The target is a PIN domain nuclease from a toxin-antitoxin system of Cytophagales; the sequence used may cover just one domain of the protein.

Target sequence: MKTTMVRPPEEKTKNTKDKKEASWHKWSRQAIAYVSPDVWGTDWSERYYADRTIEDLRRLPPRVLLDTPTLDYLVRDPARLSHNALLILNDSDTECLVSPASWWEWAEKVRMGQYALQGDFGTFLTKLTKYFELVGSPITPQTMNEFTQLQAVNQTIAVPLHGNGKMTQHQLNGENTYDLWLAAHALALNVPLLTPDLRFGAFKKAGLKTLW

Starting design, a helical minibinder of 65 residues: MLSDRQKLIKEHTRLSLKKRYGEKGMKEAIKDIAAAMSKKEAKEYLQNLAEGEKLYQQILREFVA

Computed backbone of the complex, before any changes:
């Protein structure tokens, strides 16, 4: 199910919520969106957050690692940024880190035609980094050590089975290599990952902290 | 003085208010926020908000087809 829907514009007026929401999605696709709404596979995570009250962070982290969809929202869809993400990103004392894994994932989406940009990707990344004061964090031997340990345990993630609360097991492998790298990177840096993607919950037992 | 990031995030916050409350509700929220500040602070807030909007529109023009 698609969860790119945010609350329809202030209309709670003449239309039922269901009818208004469907109409809003059509308008969004026809008027604005070029890129597939589910490029990052976060649509149901977004609905999860939209339906819940999330308390503000009591203490902002000194450093955070940004997930790829978080970076994209800064440019194309800032209304998807959570209140906590906005608090973190607005804080002058918080260092916003980016992994090469996110740049590779994003570049792959561009190569596959799933993400459109004007101009070349390298120029885009340079300017995005400058505008948002992002700090590239290198892959190091520590990062690789975390990655190897996560991979060696042959971890599975529990994915919610819609409609009944049951969980299914999903074995992490090459299909989710970018997510595995991002988890390993955050672990190596000992920082939380700023992500809307609930699938990172699979790495919680390994010590991964996520914020949204 | 606010950085470009902070100005951009103020625009992002404005867009979040607009999504949640609509255009009219967003404008009312901005008025309420400014009204809770000193005159000097409110002027700076509104100036930073205007510059954030300008920067974000520049980003959209540069990168979004």
């Amino acid at each position: 199910m698609k969860t790119t829907m945010v609350r329809p514009p202030e209309e709670k007026t003449k239309n039922t919520k269901d009818k208004k929401e469907a109409s809003w999605h059509k308008w969004s696709r026809q008027a604005i969106a070029y890129v597939s709404p589910d490029v990052w596979g976060t649509d149901w995570s977004e609905r999860y957050y939209a339906d819940r009250t999330i308390e503000d962070l009591r203490r902002l982290p000194p450093r955070v690692l940004l997930d790829t969809p978080t970076l994209d929202y800064l440019v194309r869809d800032p209304a998807r940024l959570s209140h906590n993400a906005l608090l973190i990103l607005n804080d002058s004392d918080t260092e916003c880190l980016v992994s090469p894994a996110s740049w590779w994932e994003w570049a792959e989406k561009v190569r596959m035609g799933q993400y459109a940009l004007q101009g070349d990707f390298g120029t885009f990344l340079t300017k995005l980094t400058k505008y948002f004061e992002l700090v590239g964090s290198p892959i190091t031997p520590q990062t690789m050590n975390e990655f190897t340990q996560l991979q060696a345990v042959n971890q599975t993630i529990a994915v919610p089975l819609h409609g009944n609360g049951k969980m299914t097991q999903h074995q992490l492998n090459g299909e989710n290599t970018y997510d595995l790298w991002l988890a390993a990177h955050a672990l190596a840096l000992n920082v939380p990952l700023l992500t809307p993607d609930l699938r990172f919950g699979a790495f919680k037992k390994a010590g991964l902290k996520t914020l949204w | 003085m606010l950085s470009d990031r902070q100005k951009l995030i103020k625009e992002h916050t404005r867009l979040s208010l607009k999504k949640r409350y609509g255009e009219k509700g967003m404008k009312e929220a901005i008025k309420d926020i400014a009204a809770a500040m000193s005159k000097k602070e409110a002027k700076e807030y509104l100036q930073n908000l205007a510059e954030g909007e300008k920067l974000y529109q520049q980003i959209l023009r540069e990168f979004v087809a």

The site is largely helical. Binder helix 1 lies against the target's L74, P78, L81, L86, L89 and F132, a nonpolar surface with N90 and E133 nearby. Binder helix 3 meets the target's V75, Q118, F124, K127 and Y131. Structures and outcomes here are all computed rather than measured, each effect coming from a comparison of predicted interfaces. Every variant is built on, and compared with, the best design so far, called the baseline.

For binding to the target, H12→N is predicted to be strongly detrimental. In the baseline, H12 on binder helix 1 rests against the target's L74, P78, L81 and F132 and hydrogen bonds to the L74 backbone. The variant has no reliable placement on the target. Asparagine can still form hydrogen bonds, so the likely problem is the loss of a ring that fills this nonpolar pocket.

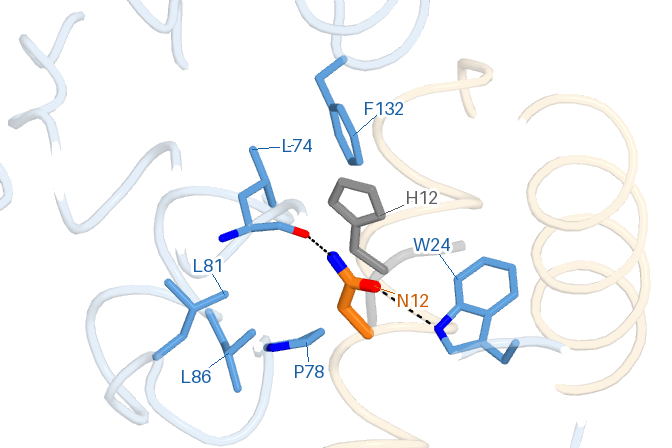
H12→N, with the old side chain in gray, the new one in orange and target residues including L74, P78, L81 and F132 in blue. Throughout, dashed lines are the polar contacts of just the one model drawn; the text counts only contacts that most of the models share.

The modelled interaction of the L8→R + Y56→D variant loses a great deal of strength against the baseline. L8, on binder helix 1, touches the target's Y131 and F132, while Y56, on helix 3, contacts the target's V75 and P78 and hydrogen bonds to the V75 backbone. No dependable bound structure emerges. Both mutations bring charge to nonpolar surfaces, and either could be responsible.

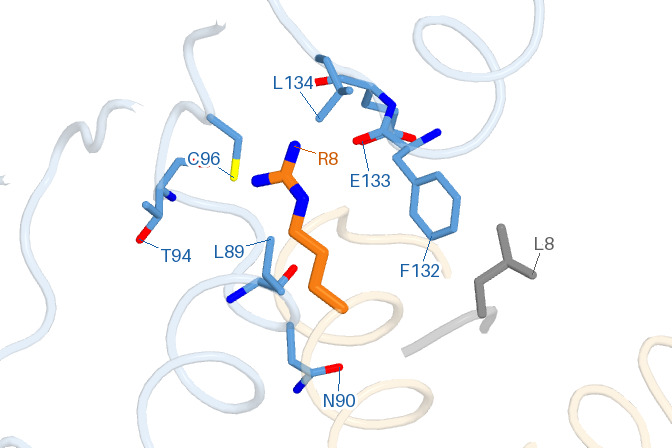
L8→R, overlaid on the baseline pose, near the target's L89, N90, F132 and E133.

If the binder takes on L8→V, its engagement with the target is expected to be severely impaired. Valine keeps the contact with the target's F132 but no longer reaches Y131. The binder shifts: its E62 and F63 pick up Y131, and its K19 loses a hydrogen bond to the backbone of the target's A79. The new contacts apparently cannot make up for leucine's fit against both rings.

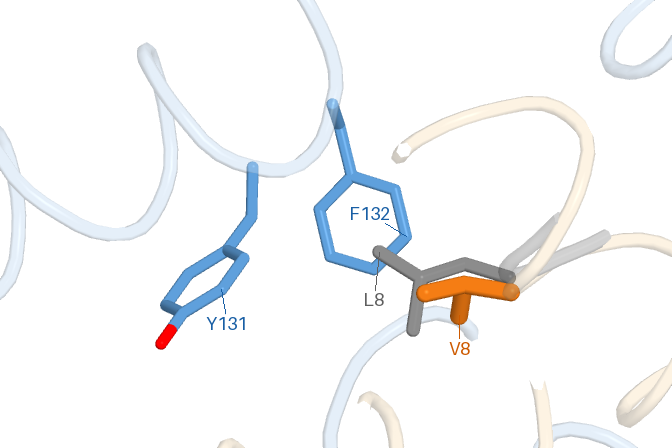
L8→V beside the target's Y131 and F132.

As far as binding the target goes, G22→S is computed to be highly detrimental. G22 sits in the binder loop after helix 1 and has no lasting contact with the target, yet the variant cannot be placed with confidence. Contacts do not explain this. The turn may need a backbone conformation that glycine adopts more easily than serine.

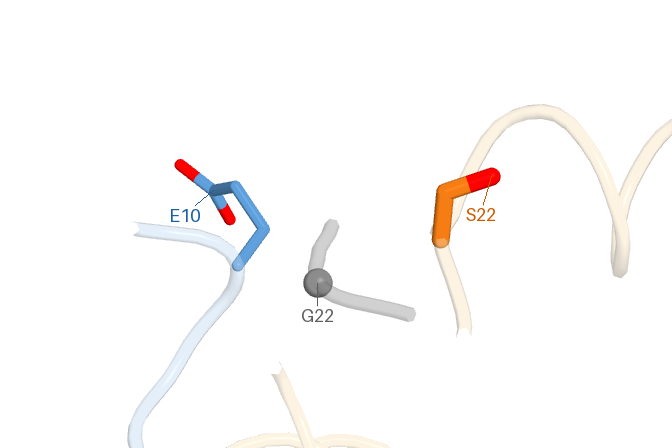
G22→S, overlaid on the baseline pose, with the target's E10.

For target binding, I9→T + F63→Y is predicted to be very harmful. I9, on binder helix 1, nestles against the target's L86, L89 and N90. F63, at the end of helix 3, lies against the target's F124 and K127 and shares a backbone hydrogen bond with Q118. The variant's binding mode is uncertain. Each mutation adds a hydroxyl to a nonpolar side chain, which may be costly to bury, but this pair does not separate their effects.

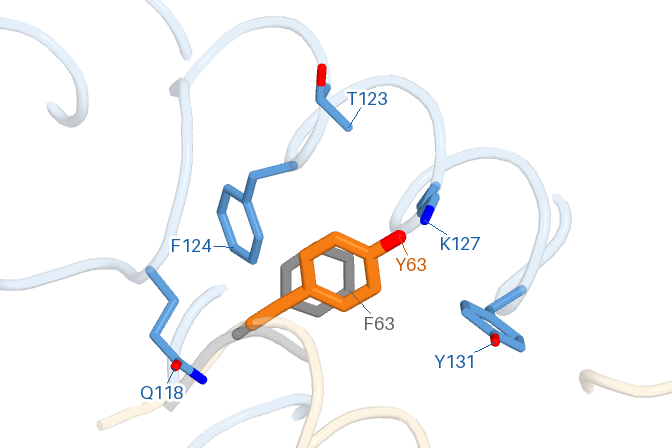
F63→Y, overlaid on the baseline pose, among the target's Q118, F124, K127 and Y131.

The predicted interaction of the L60→E variant is far weaker than the baseline's. L60, on binder helix 3, only grazes the target's V75 and Q118, and glutamate leaves no trustworthy pose. So light a contact hardly accounts for the loss. Leucine may support the binder's own fold, or a charge may be poorly tolerated so close to the interface.

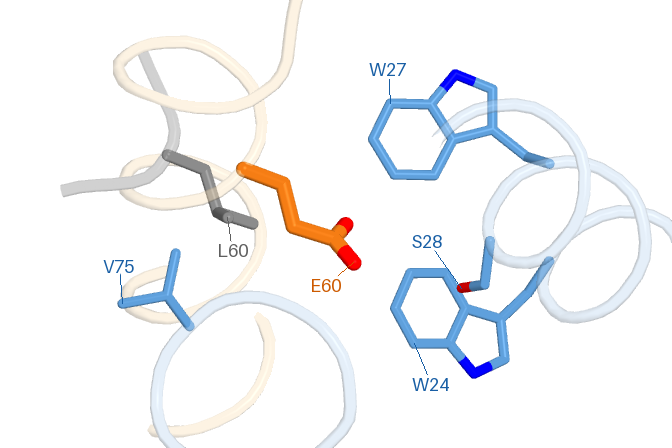
L60→E with the target's W24, W27, S28 and V75.

With H12→V, the binder's engagement is expected to be impaired. Valine retains the target's P78 but gives up L74, L81 and F132, along with the hydrogen bond to L74. As the binder shifts, its K10 and T13 gain hydrogen bonds to the target's N90, its R5 and K19 lose those to the target's D91 and A79, and its I9 reaches F132 while I59 leaves it. Valine seems too small for the pocket.

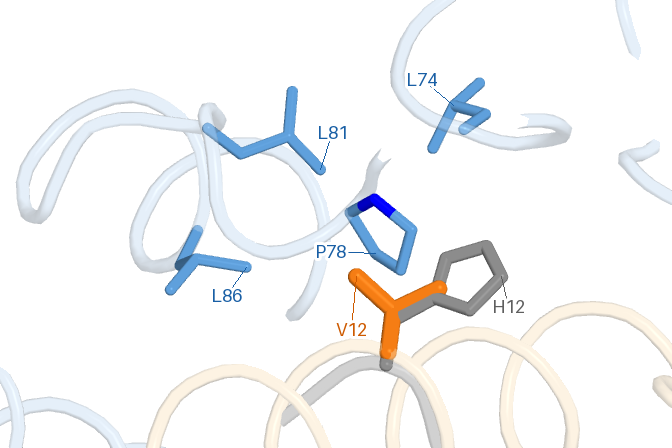
H12→V, with the old binder overlaid on the new pose, among the target's L74, P78, L81 and L86.

As far as predicted binding goes, I59→M + E62→M is detrimental. On binder helix 3, M59 keeps isoleucine's contacts with the target's Y131 and F132 and adds V75. M62 still touches the target's K127 but cannot form glutamate's salt bridge. It also meets F124 and takes over the Q118 backbone hydrogen bond from binder F63, which loses K127. The shifted binder newly reaches the target's W24 and V35. Displacing the end of helix 3 may outweigh these additions, though neither mutation can be singled out.

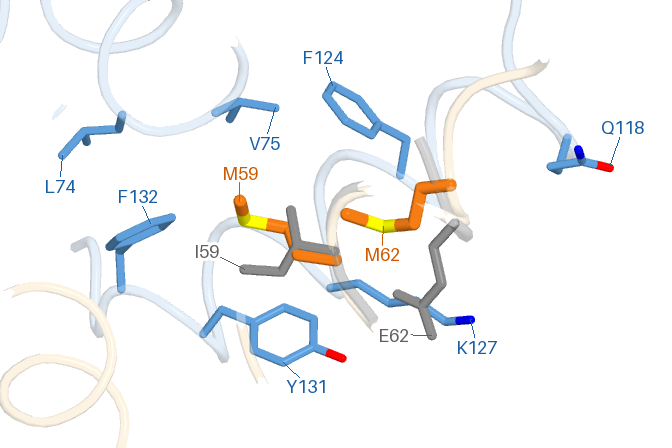
I59→M + E62→M, with the old binder overlaid on the new pose, near the target's V75, Q118, F124, K127, Y131 and F132.

For binding to the target, L8→F is modelled as strongly detrimental. Leucine's place against the target's Y131 and F132 might seem to suit another aromatic ring, but no convincing complex forms. Since the smaller valine also fares badly, the position probably selects for shape as well as hydrophobicity.

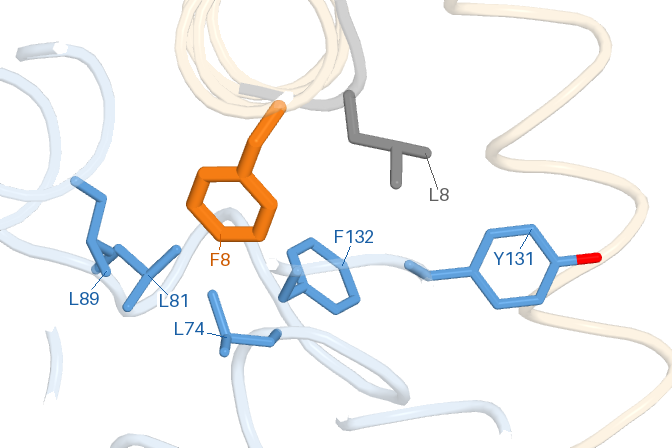
L8→F, overlaid on the baseline pose, among the target's L74, L81, L89, Y131 and F132.

The computed interaction of the K19→E + I59→A variant loses much of the baseline's strength. K19, late in binder helix 1, touches the target's A79 and hydrogen bonds to its backbone, while binder I59 covers the target's Y131 and F132. The variant has no well-defined pose. Alanine probably leaves those rings less covered, and glutamate cannot donate lysine's hydrogen bond, but each one's share is unknown.

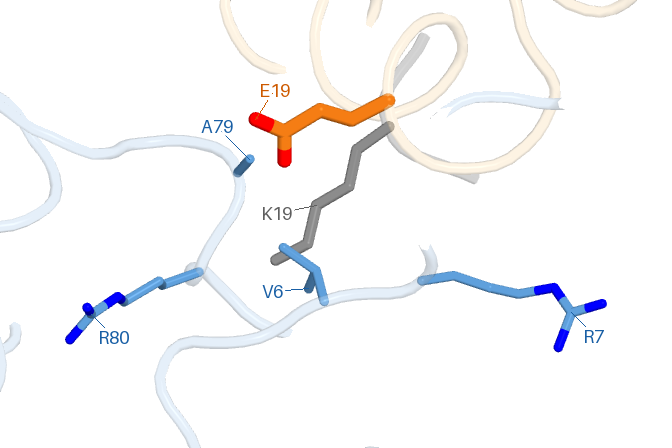
K19→E, overlaid on the baseline pose, near the target's V6, R7, A79 and R80.

If the binder takes on R61→T, its engagement is expected to be preserved. This helix 3 residue hydrogen bonds to the target's Q118 through its backbone, as threonine also does, which probably explains the tolerance. The pose shifts, with binder Y21 reaching the target's M5 and binder K19 losing its hydrogen bond to A79. The mutation is not carried forward.

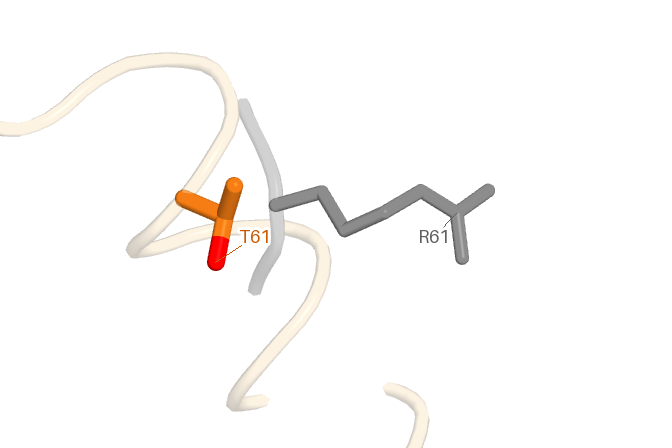
R61→T, with no target residue near enough to be drawn.

Where binding is concerned, F63→Y alone is predicted to be highly detrimental. Phenylalanine lies against the target's F124 and K127, whereas the tyrosine variant finds no reliable placement. The added hydroxyl may lack room or a polar partner. This mutation would suffice to explain the I9→T + F63→Y result, leaving the effect of I9→T open.

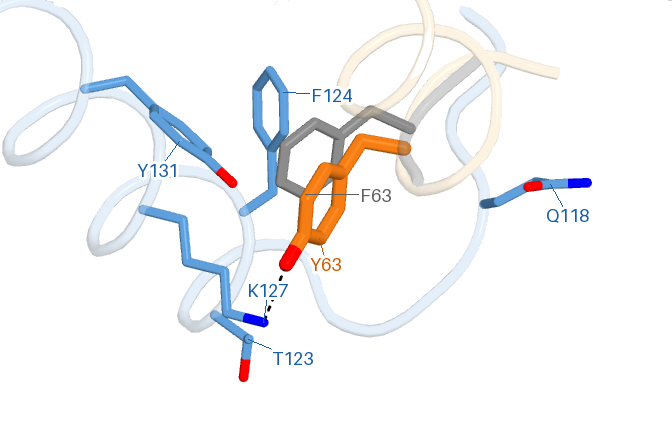
F63→Y among the target's Q118, T123, F124, K127 and Y131.

For target binding, L8→F + Y21→F is computed to be very damaging. Binder L8 contacts the target's Y131 and F132, while Y21, at the end of helix 1, only brushes the target's E10. The bound arrangement is again uncertain. L8→F already does comparable harm alone, so little can be inferred about Y21→F except that it offers no rescue.

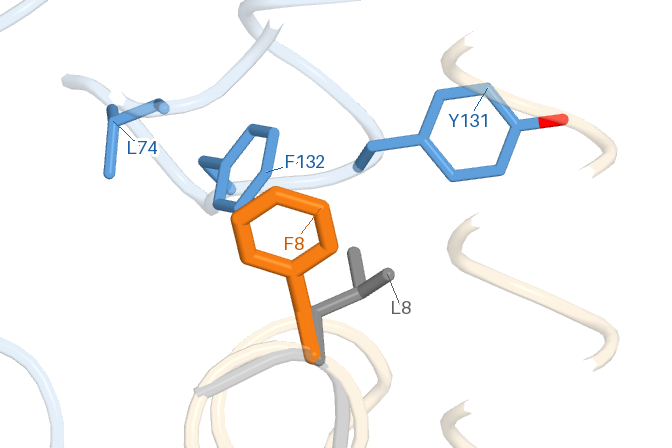
L8→F, overlaid on the baseline pose, beside the target's L74, Y131 and F132.

The modelled interaction of the S3→H + K10→Y variant falls far below the baseline's in strength. S3, in the binder's opening loop, hydrogen bonds to the target's E133, and K10, on helix 1, scarcely reaches the target's N90. No dependable pose results. Losing the serine hydrogen bond or accommodating either bulky ring could matter, and the two mutations cannot be disentangled.

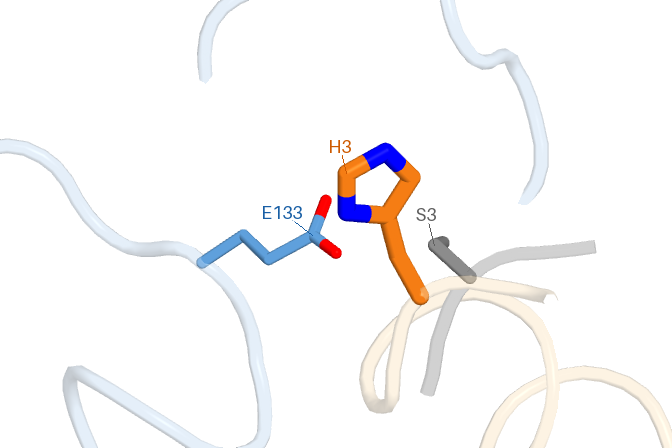
S3→H, overlaid on the baseline pose, beside the target's E133.

If the binder takes on H12→F, its engagement is expected to be enhanced. Phenylalanine keeps histidine's contacts with the target's L74, P78, L81 and F132, without the hydrogen bond to L74. The pose shifts, and binder K19 and E62 lose their hydrogen bond to A79 and salt bridge to K127, respectively. Taken with asparagine and valine, this suggests that the pocket rewards a ring that fills it, preferably a nonpolar one. This variant replaces the starting design as the baseline.

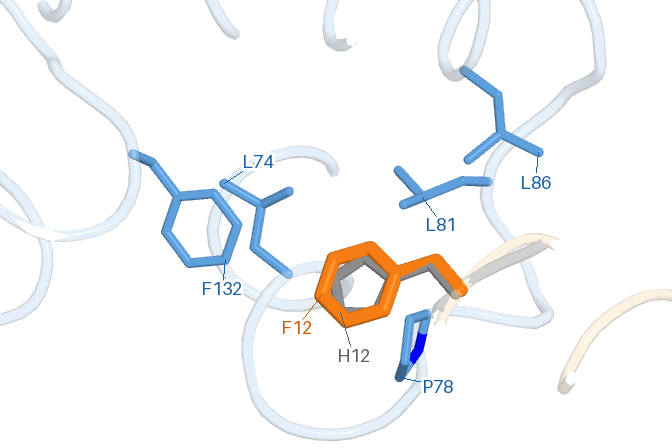
H12→F, with the old binder overlaid on the new pose, among the target's L74, P78, L81, L86 and F132.

As far as binding the target goes, adding Q6→N + K10→L is predicted to be beneficial. On helix 1 of the baseline, Q6 only skims the target's N90 and S92, and K10 has no steady partner. N6 now hydrogen bonds to both the side chain and backbone of the target's N90 and rests against W24, while L10 meets the target's W27. Binder L2 also reaches W27, F12 adds L86, and R5 makes a backbone hydrogen bond with Y131. A shorter amide and a nonpolar side chain plausibly suit this tryptophan-lined surface, though neither can take sole credit. Both mutations are kept.

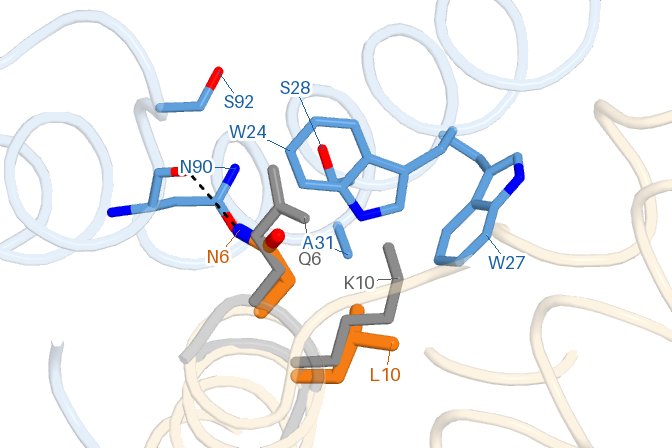
Q6→N + K10→L near the target's W24, W27, N90 and S92.

The best design overall carries Q6→N + K10→L + H12→F. Its interface is modelled with confidence, and its predicted binding is far better than that of the starting design.

Final sequence: MLSDRNKLILEFTRLSLKKRYGEKGMKEAIKDIAAAMSKKEAKEYLQNLAEGEKLYQQILREFVA

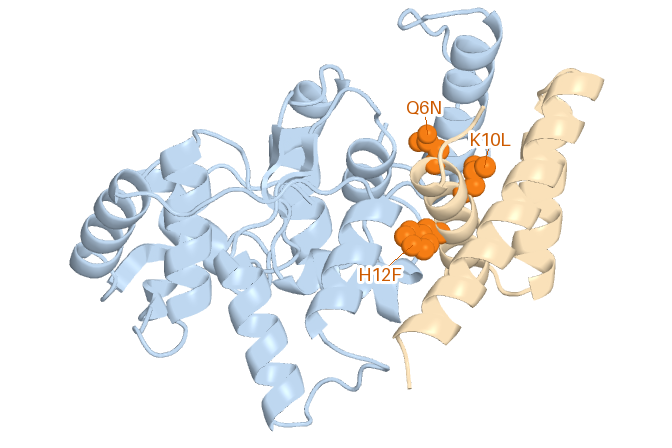
The whole final complex, with the target in pale blue, the binder in pale orange and the side chains changed by Q6→N + K10→L + H12→F as orange spheres.

The predictions favor a binder whose helix 1 closely fits the target's nonpolar surface. Position 12 does best with phenylalanine, set among the target's L74, P78, L81, L86 and F132, and position 8 with leucine, against Y131 and F132. A short amide at 6 together with leucine at 10 suits the target's N90, W24 and W27. Binder I9 covers the target's L86 and L89, and binder R5, never varied, supplies hydrogen bonds to the target backbone and a salt bridge to E133.

On helix 3, the predictions favor phenylalanine at 63, against the target's F124 and K127. Binder Y56, I59 and E62, whose salt bridge to K127 is present again in the final model, also look worth keeping, although they are changed only in pairs. Position 61 binds through its backbone and tolerates threonine. The changes to avoid are smaller side chains at 12, valine or phenylalanine at 8, a hydroxyl on the ring at 63, and serine at 22 or glutamate at 60, both costly despite little or no direct contact with the target.